Scientist: The surface in question is a patch of helices, with adjoining strands and loops, on a PqqD family protein from Dyadobacter sediminis. The binder covering it is a nanobody, numbered sequentially rather than by an antibody scheme.

The target sequence is: MTTYSLKKQDLVHSTFGETSLWMIKENGHIVELNESAQFIIDLLSQQNQTADSILAAVCAEYDVAASECQSDVTQTIDDLVMAGLLDVC

The starting binder is: DVQLVESGGGLVQAGGSLRVSCAASGRVSKLRVYGWFRQAPGKEREFVAAILWSRESTYYADSVKGRFTISRDSAKNTVYLQMNSLKPEDTAVYYCAAGRFDMFRRLSEPDVYHYWGQGTQVTVSS

Predicted starting complex, target first:
């Protein structure tokens, strides 16, 4: 089962209004997150997660069925990995 | 369909407080986010605040953070905006808006919201 972890030692977090900004320490690149992506990052700041556990938490938070958001949650996780915020395994 | 009706607008002196309300009716069971936007004369409609209905997570524009509070009453299916420490710059028509779940857009984007009220005028005198 694939697990994800937040690369928190490599990152600096700041908030401007409703906007969450994450800077990658090594290169200074800034990633801007919307509210749902930030919610997922908050889960991972507490402990490592699987795709299934992230999906369950999103469904509970937004009161939506898994069938309504599974592909969107998967895409968001993939985007966060590609942006350099998450490690896999 | 969904109807949103704002009330509670009016004239208030700078430094004062006002609470506006938004009563939602109709097919509201799939609405997941409610927001307040405002539009001053000659300006674009701007985001003020949003609340997620189920968990009551709240979000605010920088210009109102610390002064405004969004809340809800599930029994009345009503959303409120408590506006404290009002400034003349807060003068605008305030619109209630509601939308379904959207994973990719920011809650400050109007396109998140599929239903809009008619607006209520708030005027802050100096």
């Amino acid at each position: 089962m694939t697990t994800y972890s937040l690369k928190k030692q490599d990152l600096v977090h700041s908030t401007f209004g409703e906007t969450s900004l994450w800077m990658i320490k090594e290169n200074g690149h800034i990633v801007e997150l919307n509210e749902s992506a930030q919610f997922i990052i908050d889960l991972l700041s507490q402990q490592n997660q699987t795709a299934d556990s992230i999906l369950a938490a999103v469904c509970a938070e937004y009161d939506v069925a898994a069938s309504e958001c599974q592909s969107d949650v998967t895409q968001t996780i993939d985007d966060l990995v590609m942006a350099g915020l998450l490690d896999v395994c | 369909d969904v109807q949103l009706v704002e009330s509670g607008g009016g004239l208030v002196q700078a430094g004062g407080s006002l609470r506006v309300s938004c009563a939602a009716s109709g097919r509201v069971s799939k609405l997941r986010v409610y927001g307040w936007f405002r539009q001053a004369p000659g300006k674009e409609r701007e985001f003020v605040a949003a609340i997620l209905w189920s968990r009551e997570s709240t979000y605010y524009a920088d210009s109102v953070k610390g002064r405004f509070t969004i809340s809800r009453d599930s029994a009345k299916n009503t959303v409120y905006l408590q506006m404290n420490s009002l400034k003349p710059e807060d003068t605008a028509v305030y619109y209630c808006a509601a939308g379904r779940f959207d994973m990719f857009r920011r809650l400050s984007e109007p396109d998140v919201y599929h239903y809009w009220g008619q607006g209520t005028q708030v005027t802050v005198s100096s």

Colleague: The structures, and every verdict on whether a swap helps, hurts or preserves binding, are computed rather than measured. Each variant is compared with the baseline, the best design so far.

Scientist: How does the binder fare with R32->F + L52->R?

Colleague: It probably underperforms the baseline by far. In CDR1, R32 hydrogen-bonds to the backbone of target Y62 and D63, while L52 in CDR2 rests against Y62. A phenylalanine side chain cannot make those bonds, but the variant has no reliable pose to show which swap is responsible.

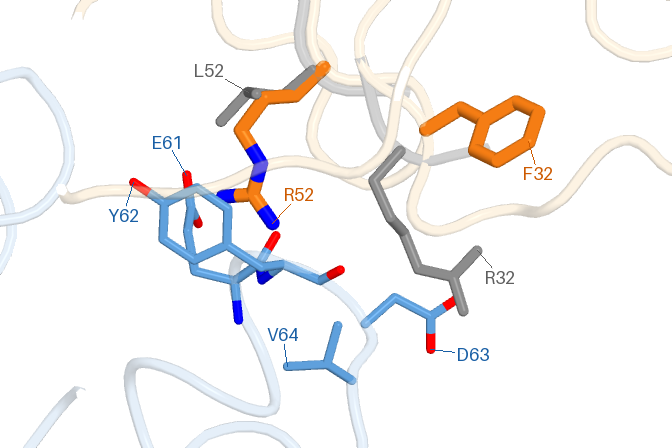
R32->F + L52->R overlaid on the earlier pose, with old side chains gray, new ones orange and target E61, Y62, D63 and V64 blue. These views use one predicted model apiece and draw its polar contacts as dashes; the text follows the consensus of the predictions, so the two can differ.

Scientist: Does R32->F + F104->N affect binding?

Colleague: It seems to: predicted binding weakens sharply, and no placement is convincing. Besides losing R32, the binder gives up a CDR3 ring that lies against target D72 and Q75. The smaller, polar asparagine may cover that surface poorly.

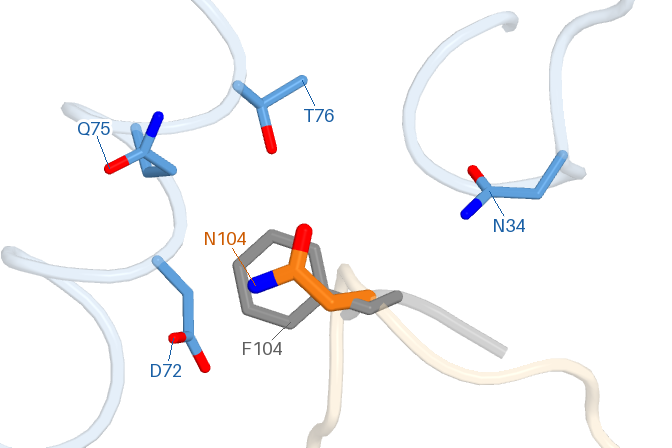
F104->N beside target N34, D72, Q75 and T76.

Scientist: What is the expected effect of S54->K + E56->G?

Colleague: It is expected to diminish binding greatly. In CDR2, S54 only grazes target A60, E61 and D63, and E56 has no steady partner. Those contacts don't explain the loss, and the new pose is uncertain.

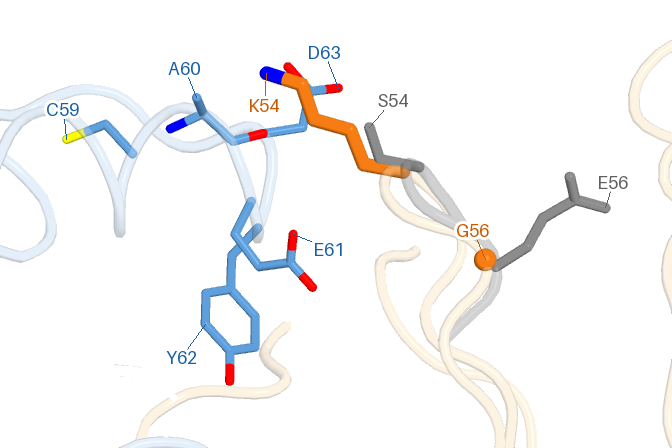
S54->K + E56->G overlaid on the earlier pose, near target A60, E61 and D63.

Scientist: How does M103->F + R106->F compare with the baseline?

Colleague: It probably underperforms, and has no dependable pose. In CDR3, M103 nestles among target S36, D72, V73 and T76, while R106 forms a salt bridge with target E32. Rigid rings replace a flexible chain and a positive charge, and either loss could matter.

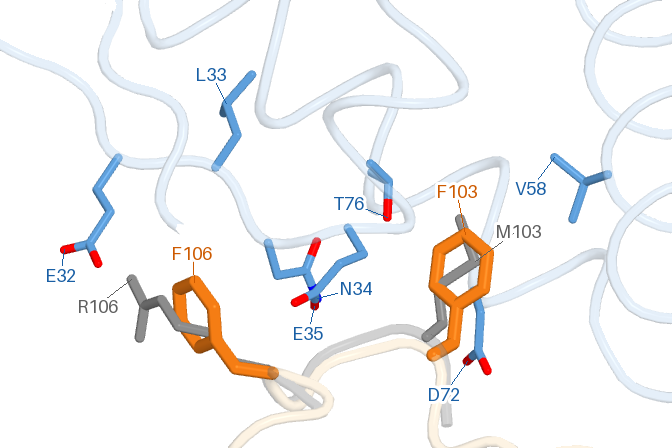
M103->F + R106->F near target E32, N34, D72 and T76.

Scientist: Tell me whether F101->W + S108->R changes binding.

Colleague: It appears to: modelled binding is much weaker. In CDR3, F101 sits against target Y62, V64 and C69, and S108 hydrogen-bonds to target E18. Both replacements are bulkier, so crowding is plausible, though there is no trustworthy pose to confirm it.

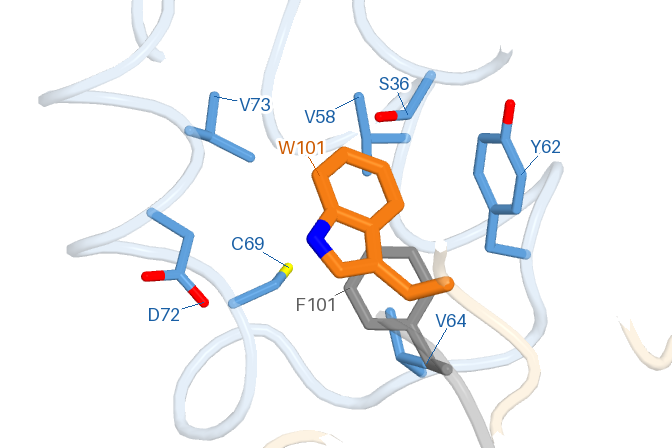
F101->W among target V58, Y62, V64 and C69.

Scientist: What should I expect from S57->T + D111->E?

Colleague: It is expected to enhance binding, and becomes the baseline. In CDR2, threonine keeps serine's hydrogen bond to target E61, while CDR3 position 111 has no lasting contact before or after. Binder R32 gains a salt bridge with target D63, so the benefit may be indirect.

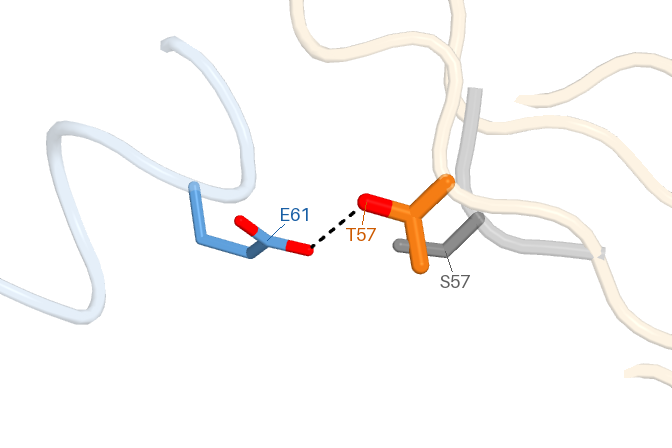
S57->T beside target E61.

Scientist: Evaluate R32->F + M103->F against that baseline.

Colleague: It probably falls far short, with no clear placement. Phenylalanine cannot replace the salt bridge from R32 to target D63, and a flat ring may fit poorly where M103 lies between target S36 and V73.

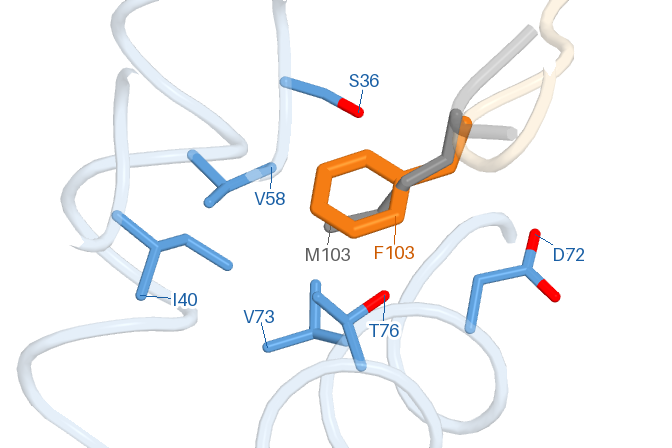
M103->F among target S36, I40, D72, V73 and T76.

Scientist: Does L52->R + L107->Y make a difference?

Colleague: It seems to: predicted binding improves, and both swaps carry forward. Where L52 only leaned on target Y62, R52 keeps that contact, forms salt bridges with target E35 and E61, and bonds to the E61 backbone. A long, positive side chain plausibly suits this gap between acids.

In CDR3, L107 lay against target E35 and bonded to it through its own backbone. Y107 hydrogen-bonds to E35 and directs its backbone bond to target E18. Elsewhere, binder S54 gains a bond to the target E61 backbone and binder R106 reaches target E18 and T19, while binder T57 loses its bond to E61. Neither swap can take sole credit.

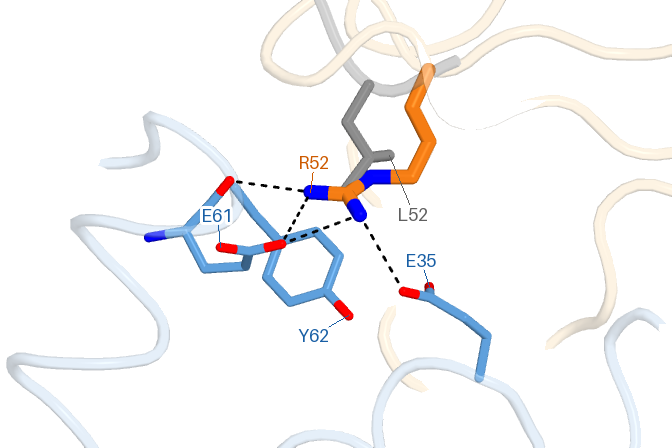
L52->R beside target E35, E61 and Y62.

Scientist: What is the expected effect of F104->T + R106->E?

Colleague: Binding is expected to drop steeply. The new pose is unresolved, but glutamate puts a negative charge where R106 met target E18 and E32, which suggests repulsion. Threonine also offers less surface than F104 to target D72 and Q75.

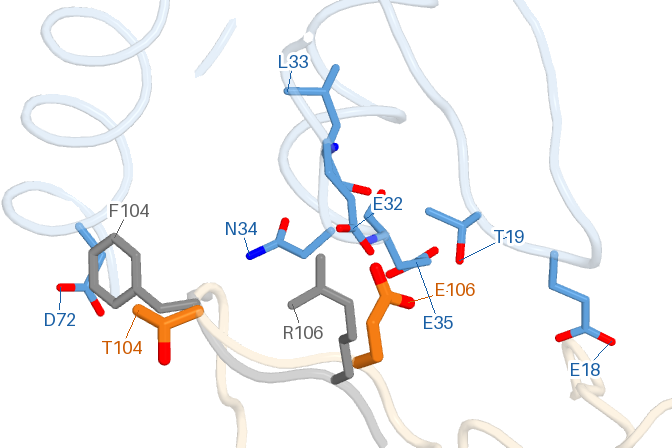
F104->T + R106->E near target E18, E32, N34 and D72.

Scientist: How does F101->Y + S108->N measure up?

Colleague: It probably does far worse than the baseline, and cannot be placed reliably. Tyrosine adds a hydroxyl at the largely nonpolar patch of target Y62, V64 and C69, where burying it could be costly. Asparagine may not reproduce the hydrogen bonding of S108 to target E18.

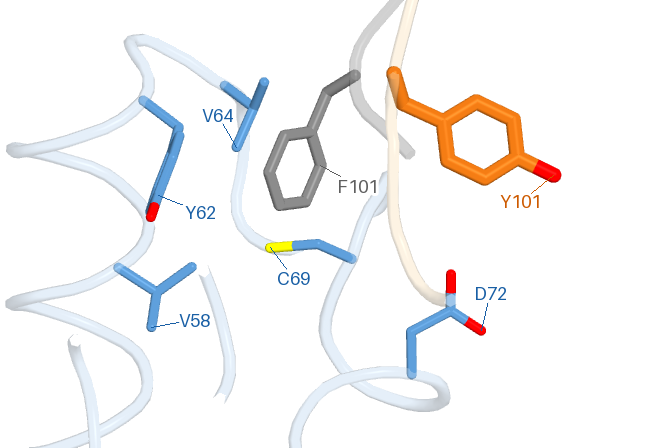
F101->Y overlaid on the earlier pose, near target Y62, V64 and C69.

Scientist: Tell me whether M103->V + R106->L affects binding.

Colleague: It seems to: computed binding weakens greatly, leaving the pose in doubt. Short, branched valine may not reach target I40 and T76 as M103 does. Leucine cannot supply R106's salt bridge to target E32 or its hydrogen bond to target T19.

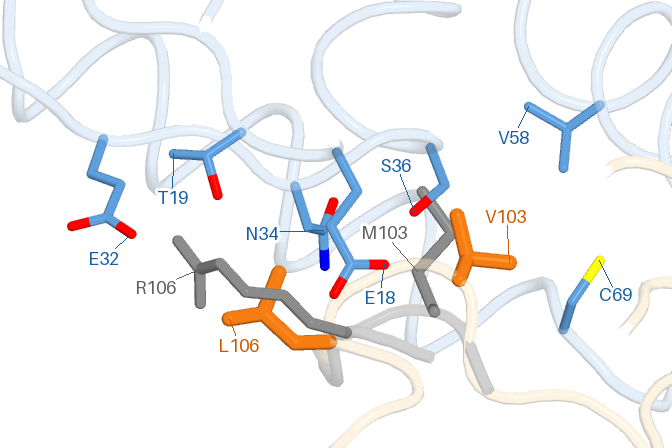
M103->V + R106->L near target T19, E32, N34 and S36.

Scientist: What is predicted for R55->H + R106->K?

Colleague: A large loss of binding is expected. In CDR2, H55 still touches target E61, but trades arginine's salt bridge for a bond to the E61 backbone. K106 keeps the links to target E18 and T19 and the E32 salt bridge, yet no longer lies against E32 and N34. Binder R52 also loses some contact with E61. Charge alone may not suffice at 106, though the swap at 55 could equally be responsible.

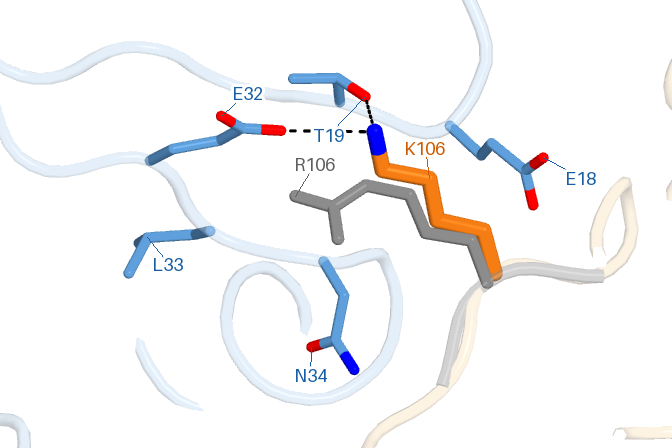
R106->K beside target E18, T19, E32 and N34.

Scientist: Evaluate R32->V + Y59->H.

Colleague: It probably trails the baseline badly. Valine has neither the reach nor the charge that R32 brings to target D63, and histidine may cover target E18 and E35 less well than Y59 in CDR2. Without a settled pose, both remain inferences.

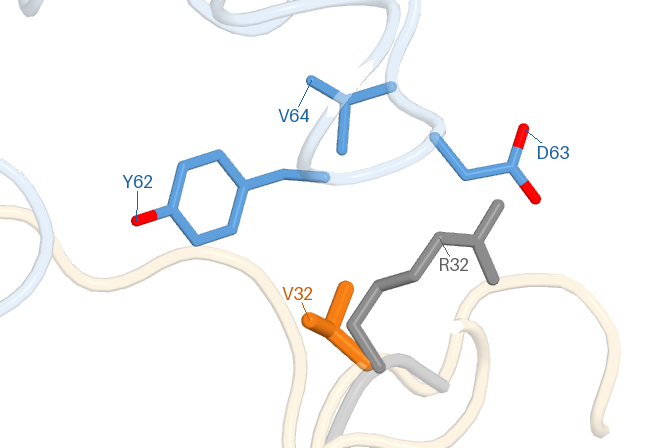
R32->V overlaid on the earlier pose, near target Y62, D63 and V64.

Scientist: Does R32->P + S54->A alter binding?

Colleague: Apparently so: predicted binding is far weaker, with no credible placement. Proline removes arginine's bonds to target Y62 and D63 and may distort CDR1. Alanine lacks the hydroxyl that S54 offers the target E61 backbone.

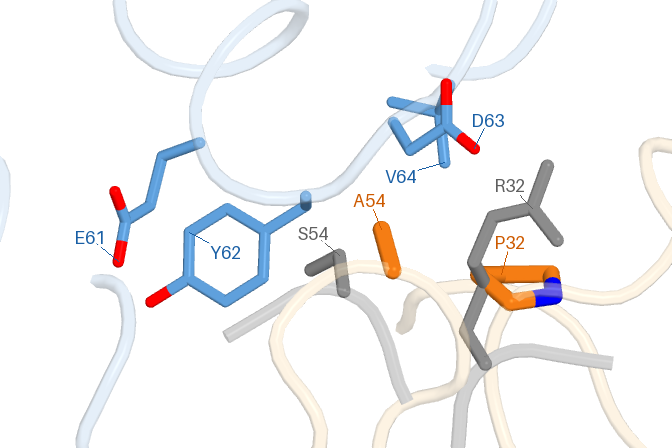
R32->P + S54->A beside target E61, Y62, D63 and V64.

Scientist: What should I expect from S54->K + V112->S?

Colleague: It is expected to enhance binding, and becomes the baseline. K54 gives up serine's bond to the target E61 backbone and only brushes target D63. CDR3 position 112 has no steady partner either way. Binder Y107 settles against target E18, but binder Y59, F104 and R106 lose contacts with target E35, N34 and E18, respectively.

The contacts don't explain the gain. Extra positive charge near an acidic surface might help, but S54->K fares badly alongside E56->G in the starting design, so any benefit would depend on context.

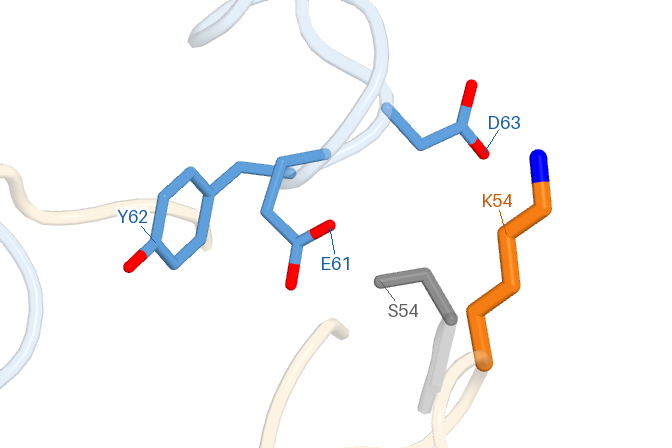
S54->K near target E61, Y62 and D63.

Scientist: How does R32->G + R52->L compare with that baseline?

Colleague: It probably underperforms by a wide margin, and its pose is uncertain. Glycine leaves no side chain for target D63, and returning to leucine forfeits the salt bridges to target E35 and E61. That likely leaves much of the acidic surface unpaired.

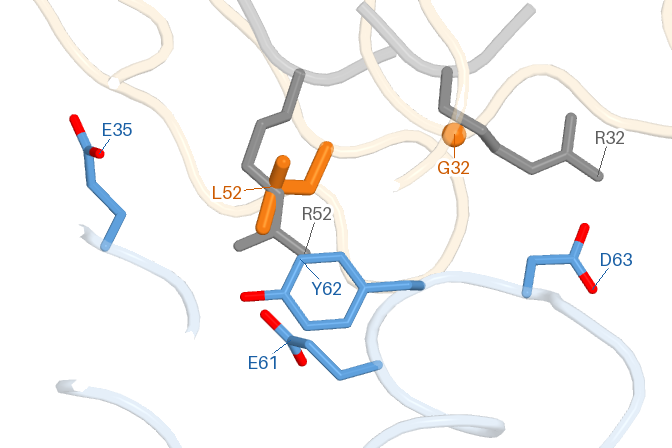
R32->G + R52->L beside target E35, E61, Y62 and D63.

Scientist: Tell me whether R105->L + R106->S matters.

Colleague: It seems to: modelled binding falls sharply, with no firm placement. In CDR3, R105 bonds to target N34 through its backbone, which leucine could in principle preserve. Serine cannot keep R106's salt bridge to target E32, and losing both positive charges may weaken the overall attraction.

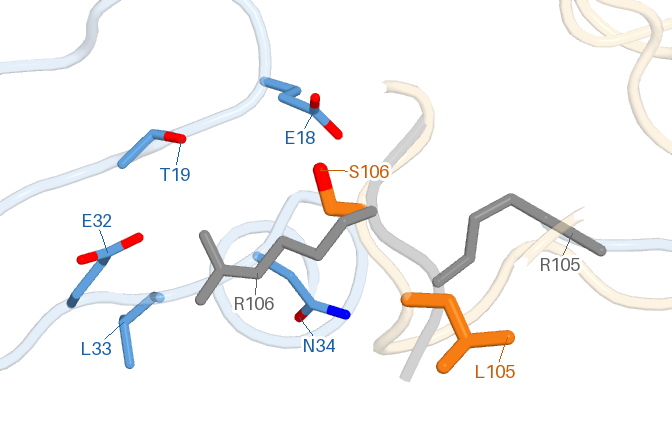
R105->L + R106->S overlaid on the earlier pose, near target E18, E32 and N34.

Scientist: What is the expected effect of K54->Y + Y107->S?

Colleague: It is expected to diminish binding greatly. Y54 makes fuller contact with target D63 than lysine does. S107 still hydrogen-bonds to target E35, but loses tyrosine's packing against E35 and all contact with target E18. Although binder Y59 regains E35, binder R52 loses its bonds to target E61 and binder F101 slips off target C69. The ring at 107 may help seat the wider interface, but its role isn't isolated.

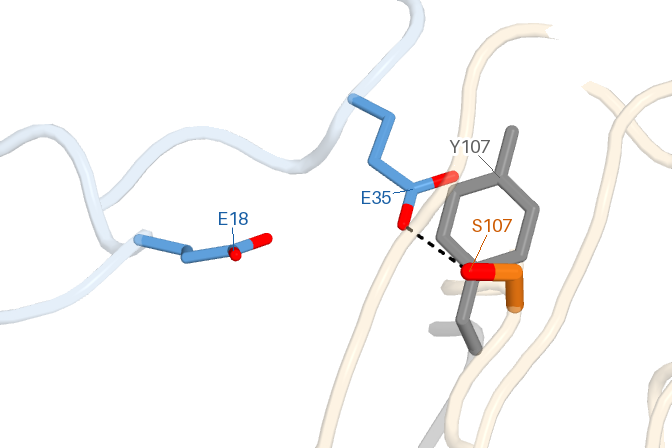
Y107->S beside target E18 and E35.

Scientist: How does the binder fare with R106->N + S108->Q?

Colleague: It probably lands far below the baseline. N106 still touches target N34 and bonds to the target E35 backbone, but the E32 salt bridge is gone. Q108 only skims target E18, which serine held through both backbone and side chain. Binder R52 again loses its bonds to target E61. Binder K54 gains a salt bridge with target D63, and binder Y59 shifts from E18 to E35, apparently without making up the difference.

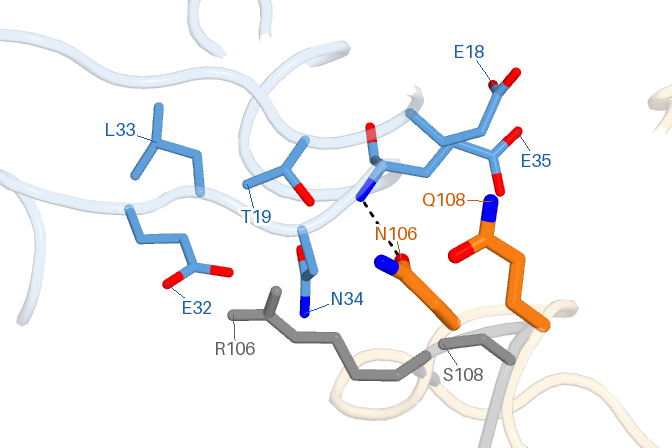
R106->N + S108->Q near target E18, E32, N34 and E35.

Scientist: Which design comes out best overall?

Colleague: The one carrying L52->R + S54->K + S57->T + L107->Y + D111->E + V112->S. It is predicted to bind far better than the start, and its interface is modelled with confidence.

Its sequence is: DVQLVESGGGLVQAGGSLRVSCAASGRVSKLRVYGWFRQAPGKEREFVAAIRWKRETTYYADSVKGRFTISRDSAKNTVYLQMNSLKPEDTAVYYCAAGRFDMFRRYSEPESYHYWGQGTQVTVSS

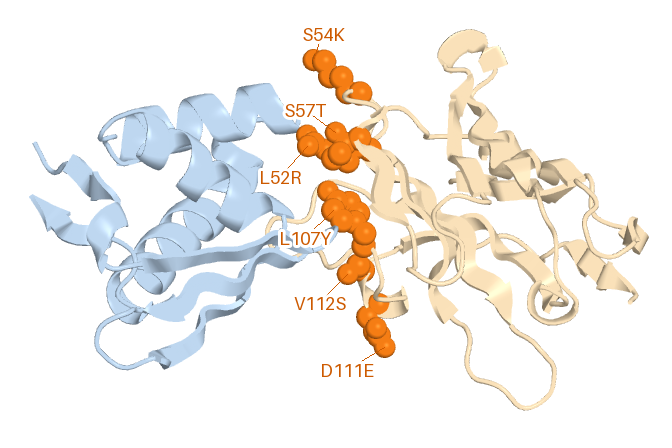
The whole final complex, with the target pale blue, the binder pale orange and side chains that differ from the start as orange spheres.

Scientist: So what does this target want from a binder?

Colleague: The predictions favor positive side chains matched to its acids: binder R32 with target D63, R52 with E35 and E61, R55 with E61, and R106 with E32. Binder K30 also pairs with target E68, though no variant tests it.

They also favor closely fitted nonpolar groups in CDR3, with F101 against target Y62, V64 and C69, and flexible M103 among target S36, I40, V73 and T76. At target E18 and E35, they favor an aromatic hydrogen-bonding residue at binder 107 beside a small serine at 108.

They argue against replacing those arginines, enlarging F101 or S108, shrinking F104 or Y107, and putting a ring or a branched side chain at 103. Because every variant pairs its swaps, the case for any one position is an inference, best supported at R32 and R106, where varied replacements all accompany weaker predicted binding.